Tuning a minibinder against a Bacillales SRPBCC family protein

The target is an SRPBCC family protein from Bacillales, or possibly one domain of it: MATGTHTVEIPVDVQAVWDYVSDLEKWATTVPGYKEHKIINDRQSIWTFEGKVKGIKKTIQVQVDITEWNEPSNIKFELKGLSDNFTGSSHFTAEEVNGKTTMTCTVNVHAGGLSGAVLTPIIKFAVPKVASRLTESIARKIAVFS

The starting design is a 78-residue minibinder: GLSPKNEKNYDKIREKMKDIMSDEDLQLIRMFMEMNASEEIMIVVMAILAGDDYFSEDEEVDYDPLTLLIALAALLNQ

Co-folded model of the target and the binder:
Amino acid sequence: MATGTHTVEIPVDVQAVWDYVSDLEKWATTVPGYKEHKIINDRQSIWTFEGKVKGIKKTIQVQVDITEWNEPSNIKFELKGLSDNFTGSSHFTAEEVNGKTTMTCTVNVHAGGLSGAVLTPIIKFAVPKVASRLTESIARKIAVFS
Amino acid sequence: GLSPKNEKNYDKIREKMKDIMSDEDLQLIRMFMEMNASEEIMIVVMAILAGDDYFSEDEEVDYDPLTLLIALAALLNQ
Repeated sequence: MATGTHTVEIPVDVQAVWDYVSDLEKWATTVPGYKEHKIINDRQSIWTFEGKVKGIKKTIQVQVDITEWNEPSNIKFELKGLSDNFTGSSHFTAEEVNGKTTMTCTVNVHAGGLSGAVLTPIIKFAVPKVASRLTESIARKIAVFS
Repeated sequence: GLSPKNEKNYDKIREKMKDIMSDEDLQLIRMFMEMNASEEIMIVVMAILAGDDYFSEDEEVDYDPLTLLIALAALLNQ
């Protein structure tokens, strides 16, 4: 299990943060590697991401299940790889203090199967960086569009 | 254990990167070499751990940690 968490302060009220973060199609389609997604229902979707480096191109499909949806303060997702042995979760929380919002994003990733033991140390290195870059990217976009 | 060739390759990486990478990161590189990871896997591992400090400017590498993890996971499932 690898966990990354990152917290930012955004100079807007919590409803403005919620309005952006709760629109998954608006921000998740800008995540690096995004290729396409398919909405299954109001809580489930499948997202395809591509990883590439030096001509190596690989894709994964991730099923996203929304498990908590508490406007304006938190959203929780469960993540399941459809073509590999990873699972995960993500949790956004937001709290307004003095007209500004503190937003925290937490990402958890578990790699199972035979490759899990090999992947876990590198995932522990990389997942905090994923959480940090995702949170900062969202924060920057909220500040620009509010 | 590493083969004599991989021991030499590991020593070259360690000497090049010892001032930039932690001992823990270097041990991860050694671990992947001990399992005989493919050249493709080693490229992605080095991109994750070392970023642009290891690859030359004319090498096109995407250093985004999410896209690199995606590539690694897919390569290890093949």

The site combines a helical stretch of the target, including Val118, Ile122 and Phe125, with strands carrying Phe49, Val53 and Lys58 and nearby loops. Every structure and outcome here is a computed estimate, not a measurement. Each mutant is made from, and compared with, the best design so far. Changed residues always belong to the binder.

We begin with Glu59Tyr, Asp64Tyr and Gln78Ala. Glu59 and Asp64 form loop salt bridges to the target's Lys54 and Arg133, and Gln78 hydrogen-bonds to its Lys58. Keep, cut, or indifferent?

Result: Cut; predicted binding worsens, and the mutant cannot be placed reliably. Removing these polar partners for the target's positive charges may be responsible, though no single change can be blamed.

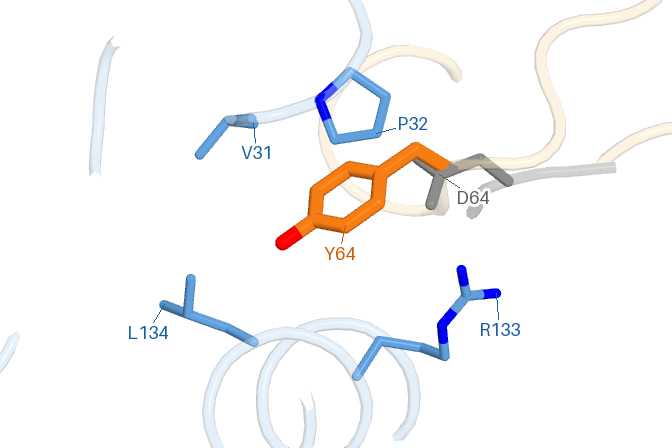
Asp64Tyr beside the target's Pro32 and Arg133, with the old side chain gray, the new one orange and target residues blue. The close-ups each come from a single predicted structure, whose polar contacts are dashed; the discussion ignores those that don't recur across predictions.

Loop residue Phe55 rests against the target's Lys54, and Leu66 in helix 4 against its Val130. Weaker or stronger with Phe55Leu and Leu66Asn?

Result: Much weaker in the prediction, with no dependable arrangement. A smaller ring-free side chain at 55, a polar amide facing valine, or both could cost hydrophobic contact.

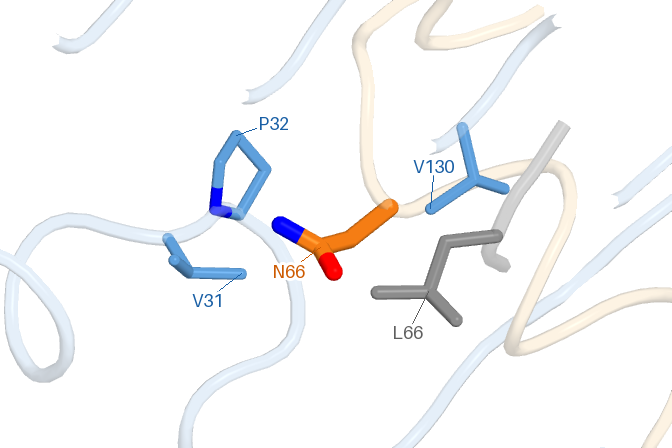
Leu66Asn near the target's Val31, Pro32 and Val130.

Phe32 in helix 2 touches the target's Val118 and Ile122. Which binds more tightly, the Phe32Leu mutant or the best design so far?

Result: The best design so far, by prediction. The mutant's placement is uncertain, so we can only guess that leucine fills this space less well in this version of the binder.

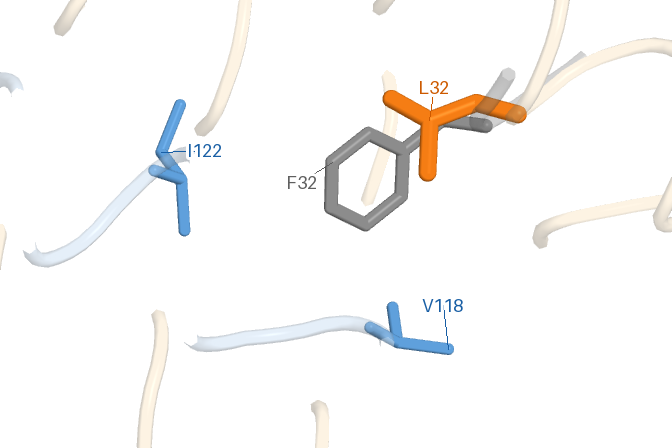
Phe32Leu laid onto the earlier design's pose, with the target's Val118 and Ile122.

In helix 4, Pro65 meets the target's Lys129, Val130 and Arg133, while Leu76 meets its Leu119. What's the verdict on Pro65Ala with Leu76Glu?

Result: Unfavourable, with weaker predicted binding and no trustworthy pose. Alanine gives up proline's rigid ring, and glutamate brings charge to a greasy contact; either might hurt.

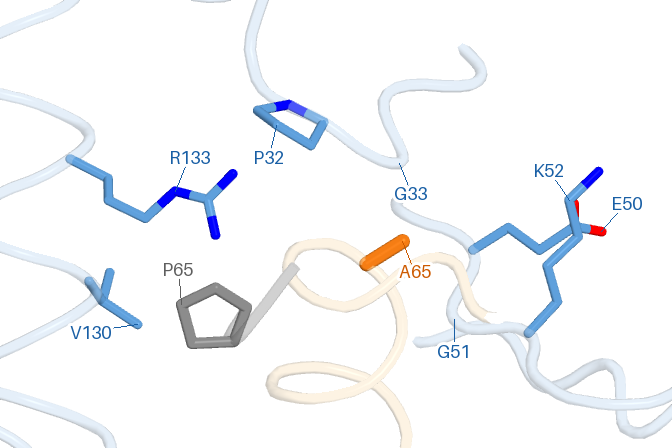
Pro65Ala laid onto the earlier design's pose, near the target's Pro32, Val130 and Arg133.

Glu40 in helix 3 lies against the target's Ile56. Your call on Glu40Leu: keep, cut, or indifferent?

Result: Cut; predicted binding falls sharply, and the docking is unclear. Leucine looks a natural partner for isoleucine, so the contacts don't explain this.

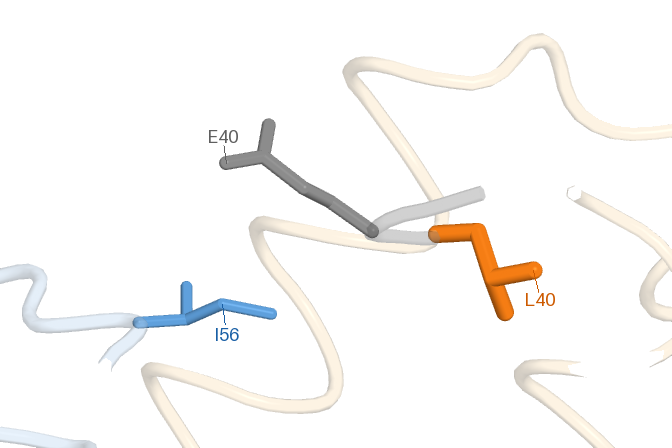
Glu40Leu laid onto the earlier design's pose, beside the target's Ile56.

Glu59 pairs with the target's Lys54, and Thr67 in helix 4 touches its Pro32. Weaker or stronger with Glu59Asp and Thr67Ile?

Result: Stronger, as modelled, and both changes carry forward. Ile67 reaches the target's Phe49, while Asp59 still touches Lys54 without the salt bridge. The binder also loses Asp64's bridge to Arg133 and Leu75's contact with Ile56. Better hydrophobic packing at 67 may outweigh those losses, but neither change is tested alone.

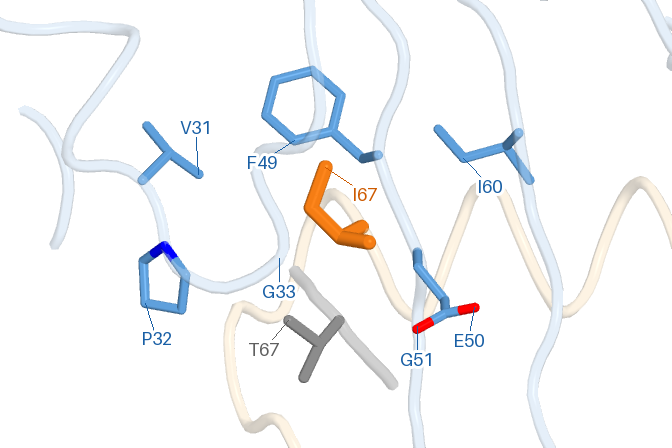
Thr67Ile among the target's Pro32, Phe49 and Ile60.

Loop residue Glu60 now makes a salt bridge to the target's Lys52 and a backbone hydrogen bond to its Lys54. Which binds more tightly, the Glu60Ala mutant or the best design so far?

Result: Neither; the predictions look equivalent, and Glu60 stays. Ala60 makes no lasting contact with the target, suggesting those interactions add little, perhaps because water competes for them.

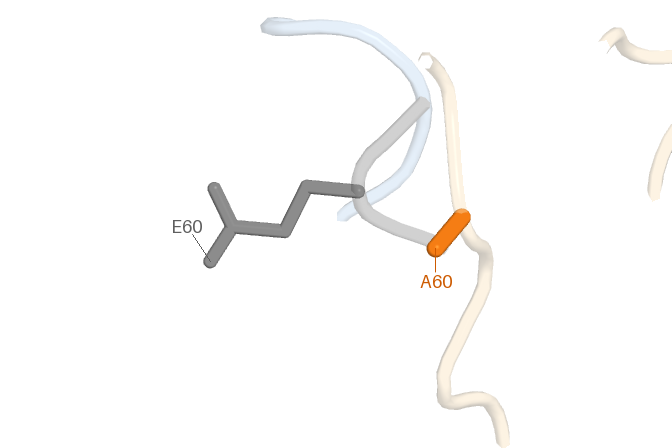
Glu60Ala, with the old binder laid onto the new pose and no target residue close enough to draw.

Leu69 in helix 4 nestles against the target's Ile123 and Ala126. What's the verdict on Leu69Asp?

Result: Strongly unfavourable for predicted binding, with no reliable placement. Burying a carboxylate among nonpolar side chains probably strips away its water and offers nothing in return.

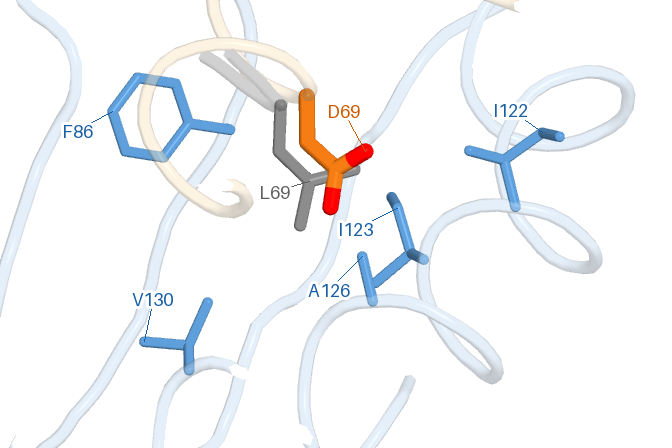
Leu69Asp near the target's Ile123, Ala126 and Val130.

Glu40 still leans on the target's Ile56. Keep, cut, or indifferent on Glu40Arg?

Result: Cut; computed binding is far worse and the pose uncertain. With both leucine and arginine faring badly, glutamate's negative charge may matter, perhaps near the target's lysines or in stabilising helix 3. The Ile56 contact alone doesn't account for it.

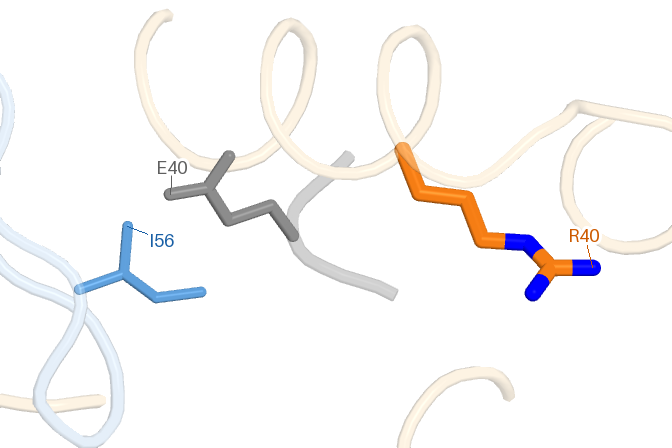
Glu40Arg laid onto the earlier design's pose, beside the target's Ile56.

Leu28 in helix 2 touches the target's Pro121, while loop residue Asn36 has no regular partner on the target. Weaker or stronger with Leu28Lys and Asn36Phe?

Result: Stronger in the prediction, so both stay. Lys28 keeps the Pro121 contact, presumably through its hydrocarbon stem, and Phe36 reaches Val118. The binder's Met17, Ile20 and Met21 gather at the target's Phe125 as Asp25 leaves it. This wider hydrophobic cover may explain the pair's gain.

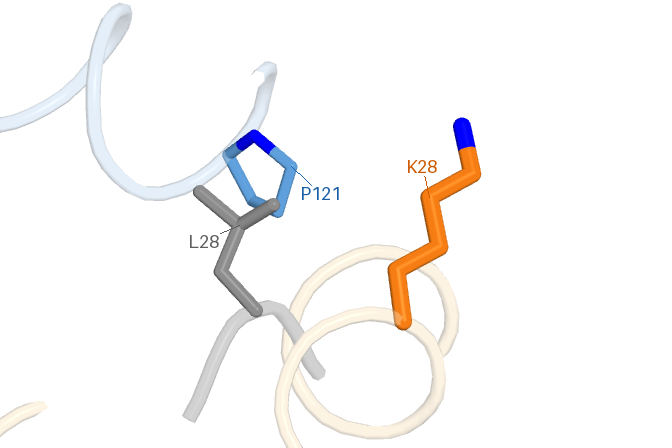
Leu28Lys beside the target's Pro121, with the old binder laid onto the new pose.

Phe32 now touches the target's Val118, Leu119 and Ile122. On this background, which binds more tightly, the Phe32Leu mutant or the best design so far?

Result: The mutant, by a wide predicted margin, and it carries forward. Leu32 keeps the same partners. The binder's Met31 gains the target's Val118 as Phe36 loses it; Ile43 and Val44 gain Lys54 and Val53, while Ala47 and Phe55 leave Val53. The very change that hurt earlier now helps, perhaps because the intervening changes leave a space better suited to a smaller side chain.

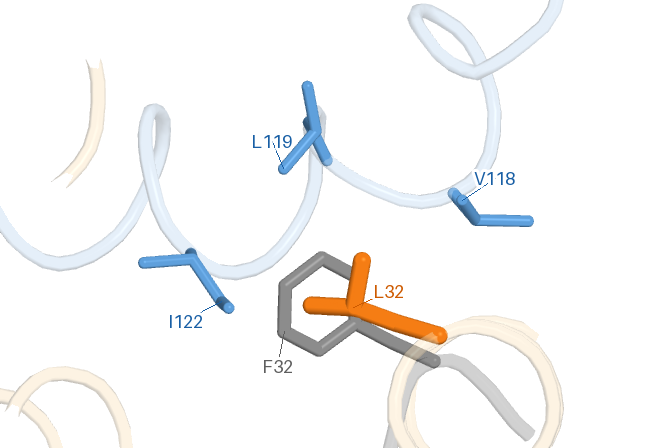
Phe32Leu against the target's Val118, Leu119 and Ile122.

Asp25 in helix 2 touches the target's Pro121 and pairs with its Lys124. Lys28 meets Val118 and Pro121, and loop residue Asp62 grazes Lys52. What's the verdict on Asp25Leu, Lys28Glu and Asp62Gln?

Result: Very unfavourable, with much weaker predicted binding. The binder sits differently: Leu25 and Glu28 touch Pro121 but lose their other partners, and Gln62 hydrogen-bonds to the backbone at the target's Gly33 and Lys52. The binder's Ile29, Met31 and Leu32 lose hydrophobic contacts, which the new bonds apparently cannot repay.

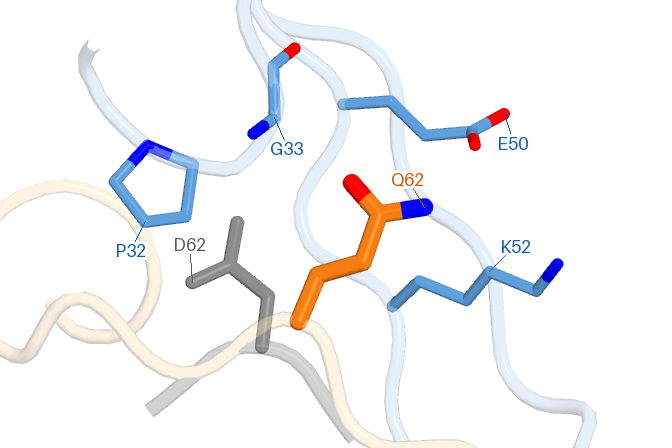
Asp62Gln near the target's Gly33 and Lys52, with the old binder laid onto the new pose.

Leu75 in helix 4 lies along the target's Lys58. Keep, cut, or indifferent on Leu75Ala?

Result: Cut; modelled binding is far worse. Ala75 no longer holds onto the target, and the binder's Met35, Phe36 and Val44 lose contacts, though others appear. Leucine probably covers the lysine's hydrocarbon stem and braces the wider interface.

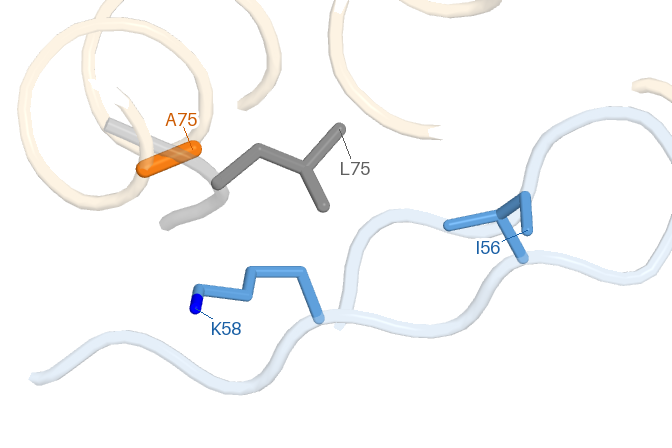
Leu75Ala beside the target's Ile56 and Lys58.

Loop residue Met21 touches the target's Phe125, Leu32 covers its Val118, Leu119 and Ile122, and Ala73 in helix 4 faces its Phe86. Weaker or stronger with Met21Ala, Leu32His and Ala73Asp?

Result: Far weaker, as predicted, with the binder repositioned. Ala21 retains Phe125. His32 hydrogen-bonds to the target's Ala117 backbone and touches Val118 and Pro121, but leaves Leu119 and Ile122. Asp73 hydrogen-bonds to the target's Ser115, Asn85 and Phe86, yet sits near its negative Asp84. Repulsion and poorer hydrophobic packing may both contribute.

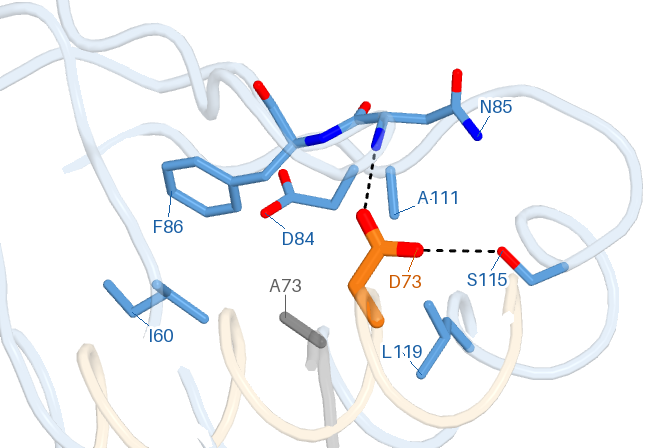
Ala73Asp among the target's Asp84, Asn85, Phe86 and Ser115.

Loop residue Ala37 and helix 3's Ile41 and Ala50 make no consistent contact with the target. Which binds more tightly, the mutant with Ala37Pro, Ile41Val and Ala50Val or the best design so far?

Result: The mutant is predicted to, and all three changes stay. None of the new residues engages the target either. The binder's Ile29 gains the target's Ile122, while Asp25 loses its bridge to Lys124 and Met35 leaves Val118. The contacts offer no clear explanation; a stiffer loop or better internal packing is possible.

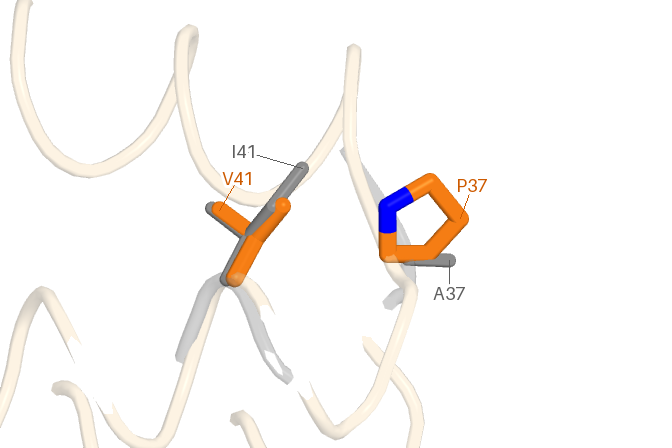
Ala37Pro and Ile41Val, with no target residue close enough to draw.

Met35 in helix 2 touches the target's Ser115, and loop residues Val61 and Asp64 touch its Val53 and Pro32. What's the verdict on Met35Gln, Val61Leu and Asp64Gly?

Result: Unfavourable, with a large predicted loss and an altered pose. Gln35 only brushes Val118, Leu61 leaves Val53, and Gly64 just reaches Arg133. The binder's Lys28 and Met31 lose Val118 too. Added polarity at 35, a poorer fit at 61 or a floppier loop could each be involved.

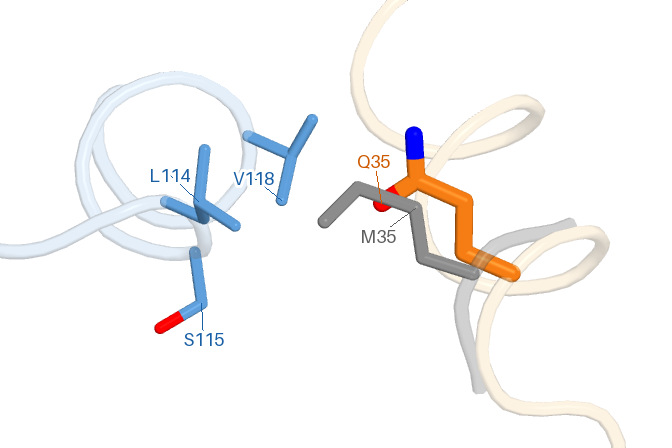
Met35Gln near the target's Leu114, Ser115 and Val118.

The best design overall carries Leu28Lys, Phe32Leu, Asn36Phe, Ala37Pro, Ile41Val, Ala50Val, Glu59Asp and Thr67Ile. It has a confidently modelled interface and is predicted to bind far better than the start.

Its sequence is: GLSPKNEKNYDKIREKMKDIMSDEDLQKIRMLMEMFPSEEVMIVVMAILVGDDYFSEDDEVDYDPLILLIALAALLNQ

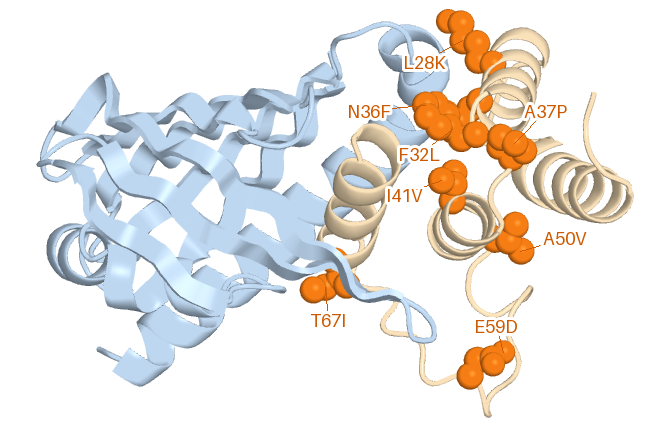
The final complex, with the target pale blue, the binder pale orange and side chains that differ from the start as orange spheres.

So what does this target want? The predictions favor well-fitted hydrophobic cover of its Val118, Leu119, Pro121, Ile122 and Phe125. The binder supplies this through Met17, Ile20, Met21, Ile29, Met31, Leu32 and Leu49. Leucine suits position 32 once the other changes are in place, so size has to be judged in context.

Along helix 4, the predictions favor a nonpolar Leu69 facing the target's Ala126 and a full-sized Leu75 along its Lys58. Pro65, Leu66, Ile67, Ala73 and Leu76 complete this nonpolar face, although their support comes from combined changes. In helix 3, glutamate is preferred at 40 over leucine or arginine.

The predictions argue against putting charge into the hydrophobic face, trimming Leu75, or trading packing for hydrogen bonds. Salt bridges look more negotiable: Glu60's is dispensable, and others disappear in designs whose predicted binding improves.